# Designing a minibinder for a Straboviridae macro domain

The target is a macro domain-containing protein from Straboviridae.

Target sequence: MIIKEIDGDIVQLFREGNKIAHGCNCFHTMGAGVAGQLAKAFPGILKADKTHWPKGDLSKLGNYGSYYKHDAGYCFNLYTQYEPGPNVDYGAIANSFSKLNEMYVTTYSTPEIYIPKIGAGIAGGDWDIISKLINAVTPNLDIIVVNYKAY

Starting binder: MKKKSRKTKEESLKDYQDLLSEFFPDYDPNDDSESSPEEFASKLPKQYQSLFYFFLKKIKENEKILK

Computed backbone of the complex, before any changes:
């Protein structure tokens, strides 16, 4: 469940060895927003997306992929919408987080995972709805919402 | 003492039933005379269609375990 909200930089948090997750479309496009910043700083994030599924594969939607960089952290690519742009999919958000949570149902510790406000930016979703869905499906995760704050 | 307990399957079932009622108040899962779930979903805004199916799936999964 969401345990706190902080100001910060999710790219830097990943660089520091943390677990992060971010929203992705199913078309291998990470050109804007948090996904674009991550792919620019860590090209392996997009490469993992392209390696695991074909462009436009519907089986991506509501799923997740993982990327590990040994001198950084874990990045989870959550497929929270099918097409790029303002195409939020509330069921895909719920299902992708539910599947991520399933990885930790039997673990002794609850991992901390840093996320932006997934689905509330370019995707055009309502964060009040999205945060409610996240909380409903992630009892085995400690989720920290990261807001980018400019000076 | 307040124990840190896992959510039970009965609690999970109730939570998803409550969410289904909150998001889709016009859908009655207990009315056998109603339209199919697919017919109901087709009338929803696009961004909500998969959420409806997600809740139904979670309810069915939890009901199956409790039987």
């Amino acid at each position: 469940m969401i345990i706190k909200e902080i100001d910060g930089d999710i790219v830097q948090l990943f660089r520091e060895g943390n677990k992060i997750a971010h929203g992705c479309n199913c078309f291998h496009t990470m050109g804007a927003g948090v996904a674009g910043q991550l792919a620019k700083a860590f090209p392996g994030i997009l490469k993992a997306d392209k390696t695991h599924w074909p462009k436009g594969d519907l089986s991506k939607l509501g799923n997740y992929g993982s990327y590990y960089k040994h001198d950084a952290g874990y990045c989870f690519n959550l497929y929270t919408q099918y097409e790029p742009g303002p195409n939020v999919d509330y069921g895909a958000i719920a299902n992708s987080f539910s599947k991520l949570n399933e990885m930790y149902v039997t673990t002794y510790s609850t991992p901390e995972i840093y996320i932006p406000k997934i689905g509330a930016g370019i995707a055009g979703g309502d964060w009040d709805i999205i945060s409610k869905l996240i909380n409903a499906v992630t009892p085995n995760l400690d989720i920290i919402v990261v807001n980018y704050k400019a000076y | 003492m307040k124990k840190k307990s896992r959510k039970t399957k009965e609690e999970s079932l109730k939570d998803y039933q409550d969410l289904l009622s909150e998001f889709f108040p016009d859908y009655d899962p207990n009315d056998d005379s109603e339209s199919s779930p697919e017919e109901f979903a087709s009338k929803l805004p696009k961004q909500y269609q998969s959420l409806f199916y997600f809740f139904l799936k979670k309810i069915k999964e939890n009901e199956k375990i409790l039987k």

All structures and outcomes below are computed predictions, and none has been checked by experiment.

## Helix 3 and the surface around target Y90

Trial 1 makes K7A+L51A+F54N in the starting binder, which serves as the template, and predicted binding is sharply reduced. No reliable pose emerges. In the template, L51 rests against target Y90, G91 and L133, and F54 covers target A94, N95, S98 and V137. Shrinking both probably removes much buried hydrophobic surface.

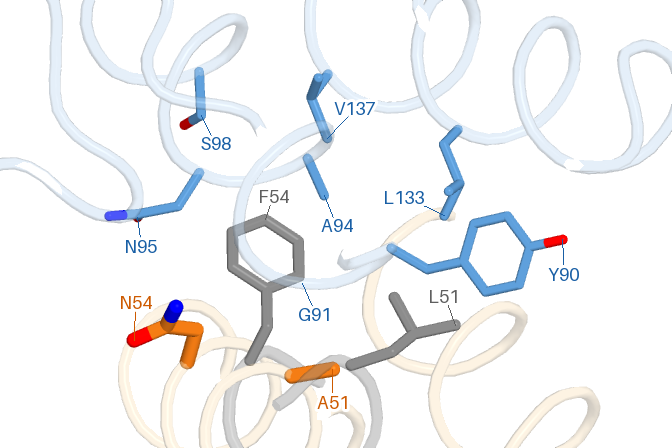
F54N and L51A near target Y90, A94, L133 and V137, with old side chains gray, new ones orange and target residues blue. In every panel, a dashed line is a polar contact in that particular model; the discussion ignores those that don't recur across predictions.

Trial 2, K7Y+E22W+Y48V, is far inferior by the score. W22 trades a salt bridge with target K132 for packing, and Y7 only grazes target M1. V48 still meets target Y90, but binder Q47 loses target V88, so the smaller side chain may support this region less well.

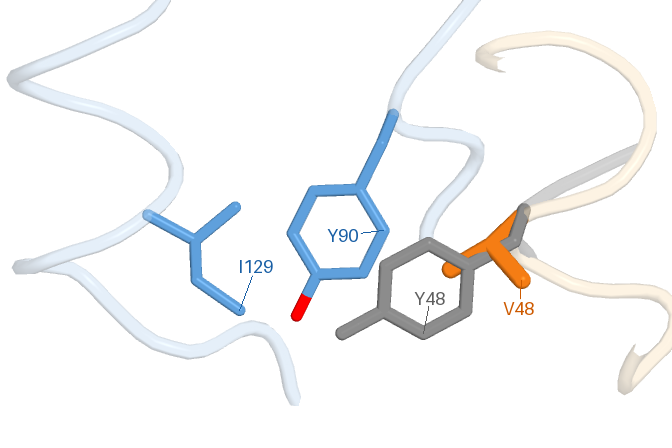
Y48V beside target Y90 and I129.

With E22L+Q47M+Y48V in trial 3, the modelled interface deteriorates greatly. L22 leaves target K132, while M47 keeps the backbone hydrogen bond to target Y90 but loses V88. New hydrogen bonds from binder K4 evidently do not compensate.

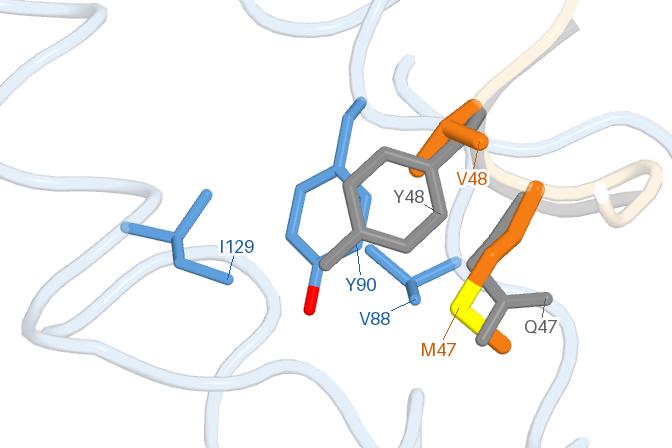
Q47M and Y48V beside target V88, Y90 and I129.

Trial 4, E22K+Q47H+Y48R+L51K, is predicted to bind far more weakly and has no dependable pose. Plausibly, K22 repels target K132, and K51 brings a charge into a hydrophobic patch.

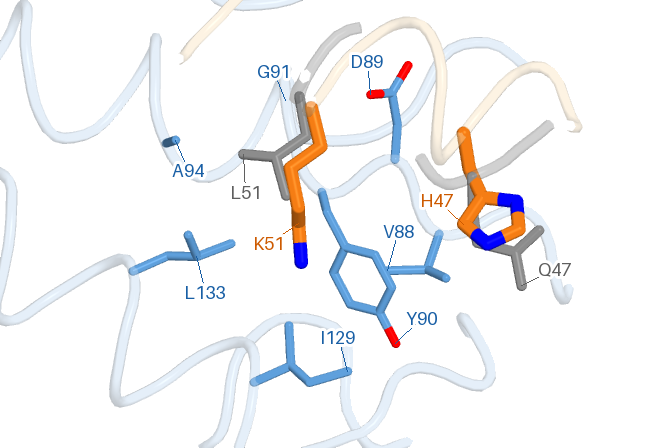
Q47H and L51K, overlaid on the template pose, near target V88, Y90 and L133.

Trial 5 combines Y16L+L51R+F54M+K57R, and predicted binding falls steeply, leaving the pose uncertain. Position 51 again receives a charge, while the aromatic rings that met target V137 from positions 16 and 54 disappear.

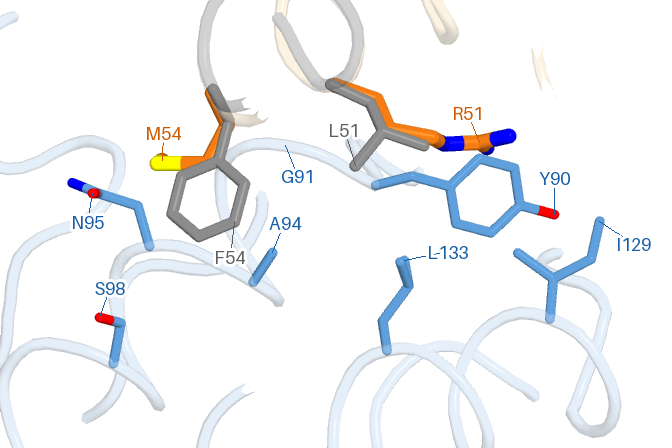
L51R and F54M, overlaid on the template pose, near target Y90, A94 and L133.

In trial 6, Q47H+Y48E+S50T+F55W proves far inferior by the score, with no settled placement. Template S50 hydrogen-bonds to target D89 and the G91 backbone, where branched threonine might be cramped. Tryptophan could likewise crowd target L133, which F55 contacts.

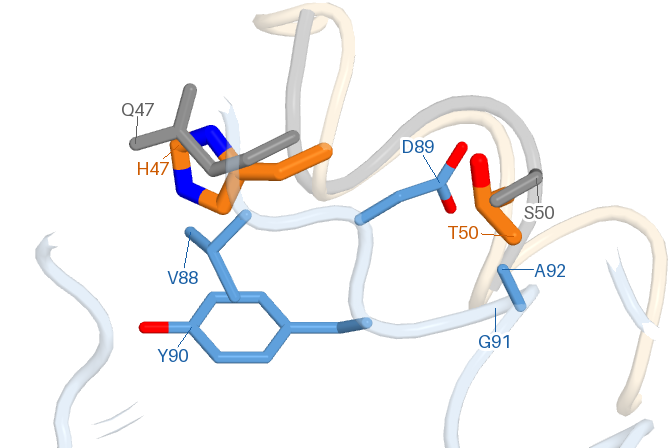
Q47H and S50T, overlaid on the template pose, near target V88, D89 and G91.

For trial 7, K7L+L19I+L51F+K58R, the modelled interface deteriorates markedly. F51 gains target I129 but leaves G91, the pose shifts, and binder Q47 loses its backbone hydrogen bond to target Y90. R58 also lacks the salt bridge that K58 makes with target E102. The ring at 51 may be too bulky for the original fit.

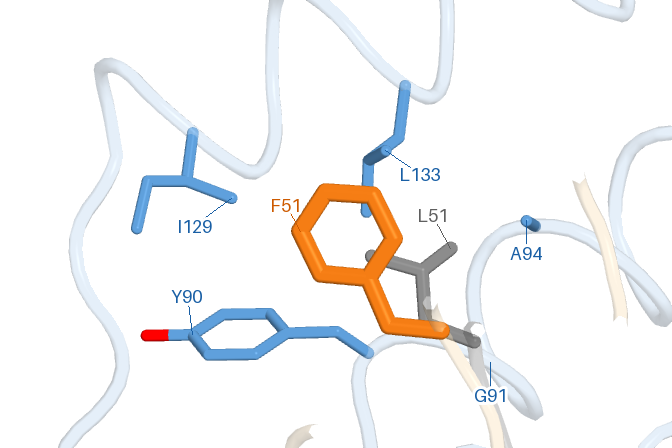
L51F among target Y90, G91, I129 and L133.

## Helices 1 and 3 along target K132 to V137

Trial 8 introduces L19A+E22I+S50N+F55H, and predicted binding is greatly reduced. Positions 19 and 22 both let go of target K132, and H55 loses the contact with target L133. N50 bonds to target D89 but no longer to G91. Thinner hydrophobic coverage is a likely contributor.

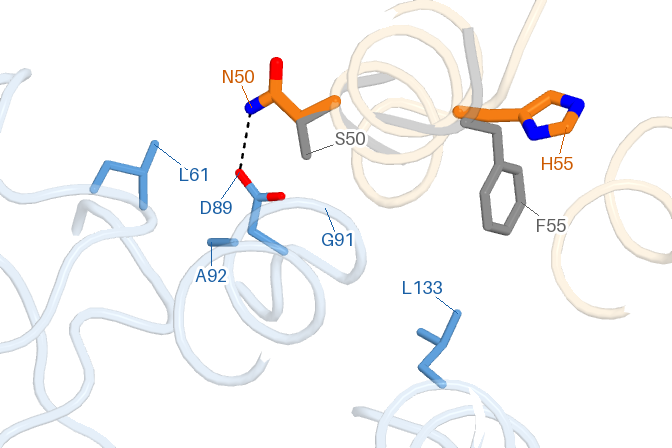
S50N and F55H near target D89, G91 and L133.

Trial 9, L19Y+E22D+Y48R, is predicted to bind much more weakly. Y19 lies against target A136 instead of K132, and the shorter D22 forms no salt bridge. R48 merely brushes target Y90, suggesting that it is a poor stand-in for an aromatic ring.

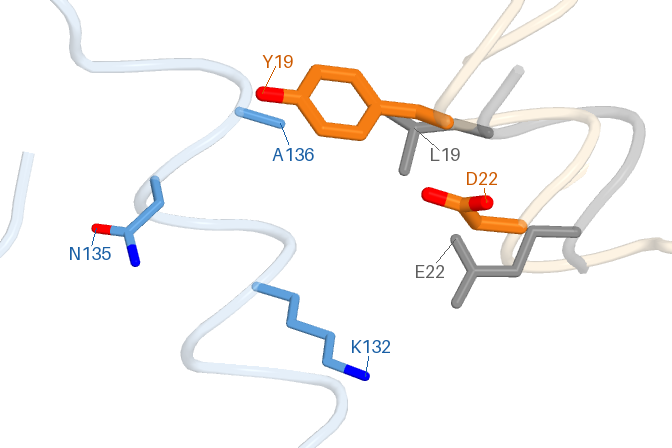
L19Y and E22D near target K132, N135 and A136.

Y16I+Q47I+F54N+K58N makes trial 10 far inferior by the score, with no credible pose. Both rings facing target V137 are gone, as is the lysine that pairs with target E102, though their separate costs are unknown.

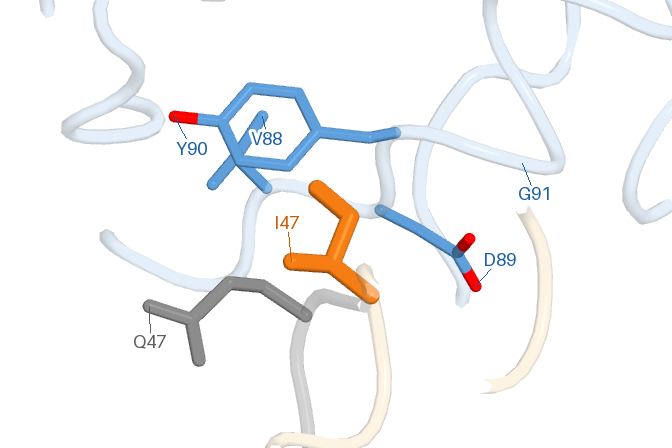
Q47I, overlaid on the template pose, beside target V88, D89 and Y90.

Trial 11 tests L19F+S50Q+F54L+K58R, and predicted binding drops sharply. The pose is unresolved, so contacts offer no explanation. One possibility is that the longer Q50 finds no room beside target G91.

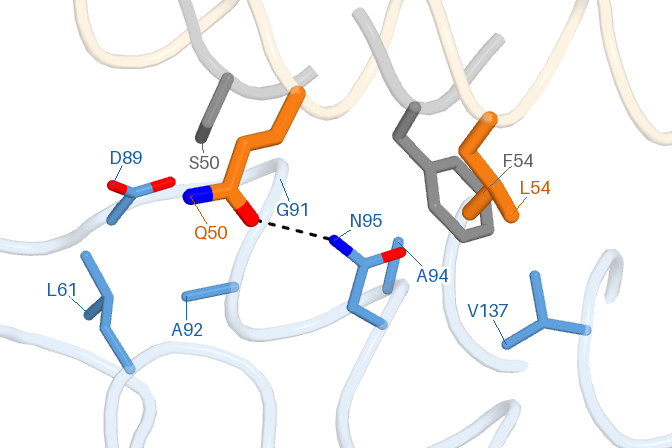
S50Q and F54L near target D89, G91, A94 and V137.

## The N-terminal loop and the helical contacts

In trial 12, K2S+K4F+Y48F+K67Q, predicted binding is improved. F48 retains target Y90 and adds I129, plausibly because a ring without a hydroxyl suits this hydrophobic spot. F4 lightly touches target Y108 and T110, and binder K7 gains a hydrogen bond to the target A136 backbone. S2 and Q67 make no lasting contact. No substitution can be credited alone, and all four pass into the new template.

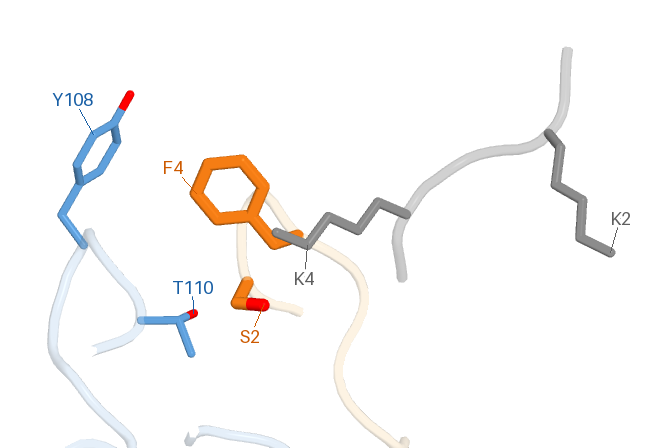
K4F and K2S near target Y108 and T110, with the old binder overlaid on the new pose.

Trial 13 applies L51Y+F55Y+K58T to this template and is far inferior by the score, yielding no trustworthy pose. The two tyrosines may force bulk and hydroxyl groups against target L133, while threonine cannot form a salt bridge with target E102.

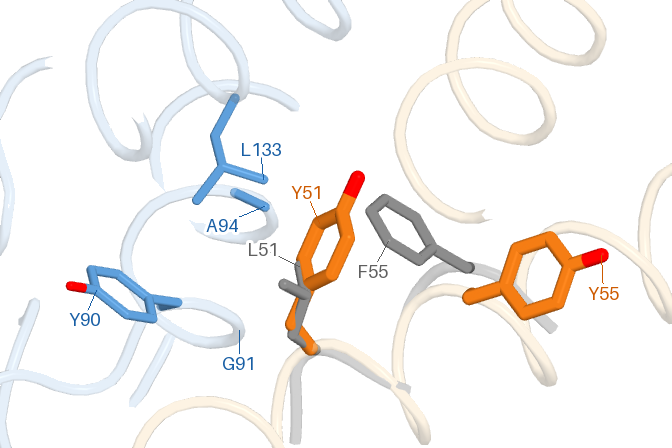
L51Y and F55Y near target Y90, G91 and L133.

With L19F+S50A+K57A+K58F in trial 14, the modelled interface deteriorates severely. F19 still meets target K132, but A50 gives up the hydrogen bonds to target D89 and G91, and A57 leaves target N95. F58 loses both target S98 and E102, polar partners that probably suit lysine better.

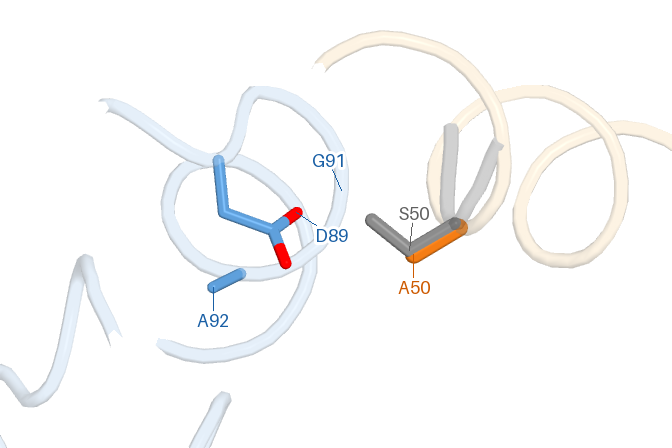
S50A beside target D89, G91 and A92.

Trial 15, F4L+F23H+F48N, is predicted to bind far more weakly. L4 makes no stable contact, H23 keeps target I129 but loses K132, and N48 scarcely reaches target Y90. Binder Q47 also loses its backbone hydrogen bond, suggesting that the ring at 48 helps seat its neighbour.

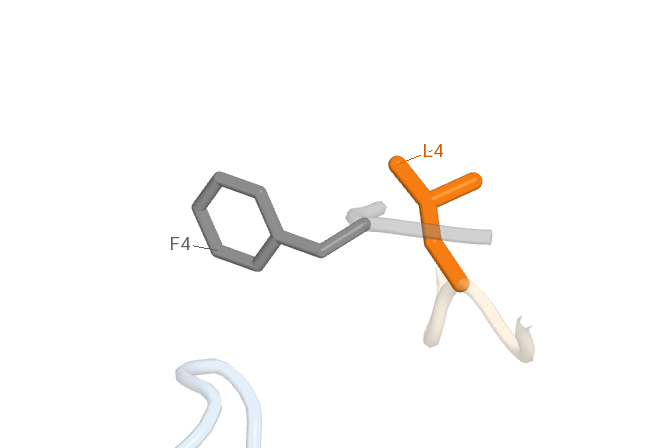
F4L, with the old binder overlaid on the new pose and no target residue close enough to draw.

Trial 16, D15E+P37Q+S50G, is superior by the score. The longer E15 reaches target A136, which D15 did not, while Q37 stays clear of the target. G50 only skims target G91, so the serine's hydrogen bonds are dispensable in this combination. Glycine may ease a tight approach, although its effect is not isolated. All three substitutions join the template.

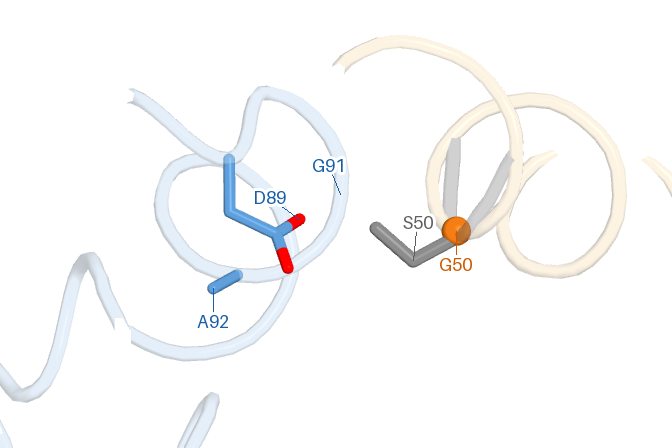
S50G beside target D89, G91 and A92.

In trial 17, F4N+E22G+F23L+F54L leaves predicted binding essentially unchanged, and the template stays. N4 exchanges packing with target Y108 for hydrogen bonds to target T107, N140 and the Y104 backbone. L23 and L54 cover less of the target, and the salt bridges to target K132 and E102 disappear. The loop's gains may offset these losses, and neither bridge appears indispensable.

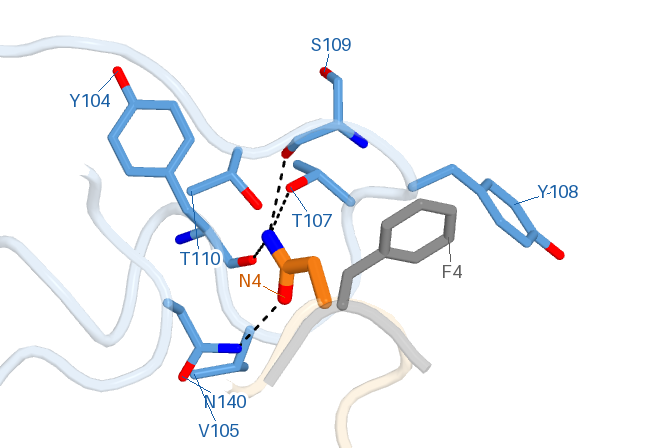
F4N near target Y104, T107, Y108 and N140.

## What the target asks of a binder

The best design is that of trial 16, carrying K2S+K4F+D15E+P37Q+Y48F+S50G+K67Q relative to the start.

Final binder: MSKFSRKTKEESLKEYQDLLSEFFPDYDPNDDSESSQEEFASKLPKQFQGLFYFFLKKIKENEKILQ

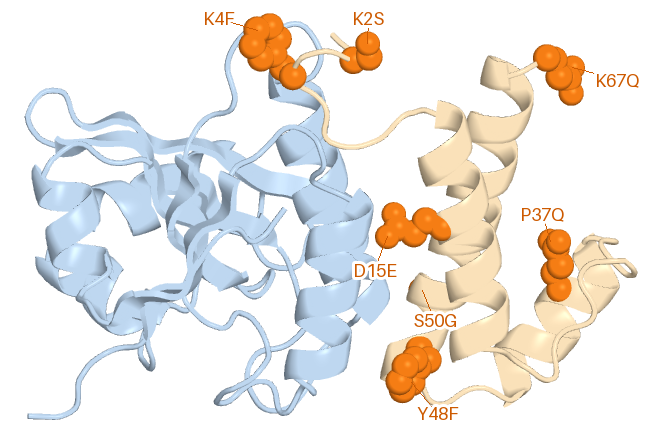
The final complex, with the target pale blue, the binder pale orange and side chains that differ from the start as orange spheres.

Because every trial changes several residues, preferences at single positions remain inferences. The predictions favor a hydrophobic face on helix 3: an aromatic ring at 48 against target Y90 and I129, leucine at 51 between target Y90 and L133, and phenylalanine at 55 on target L133. Position 54 suits phenylalanine over target A94 and V137, with leucine tolerated in one combination. Q47 supplies a backbone hydrogen bond to target Y90, position 50 suits glycine or serine, and K57 and K58 meet the polar target residues N95, S98 and E102.

On helix 1, the favored design places E15 against target A136, Y16 against V137, and L19 and F23 against K132, with the E22 salt bridge apparently optional. In the loop, F4 rests on target Y108, while R6 and K7 lie against target M1 and P139 and add backbone hydrogen bonds.

The predictions argue against replacing L51 with anything tried, whether smaller, charged or aromatic. They also disfavor losing the ring at 48, enlarging position 50 and adding polarity at 55.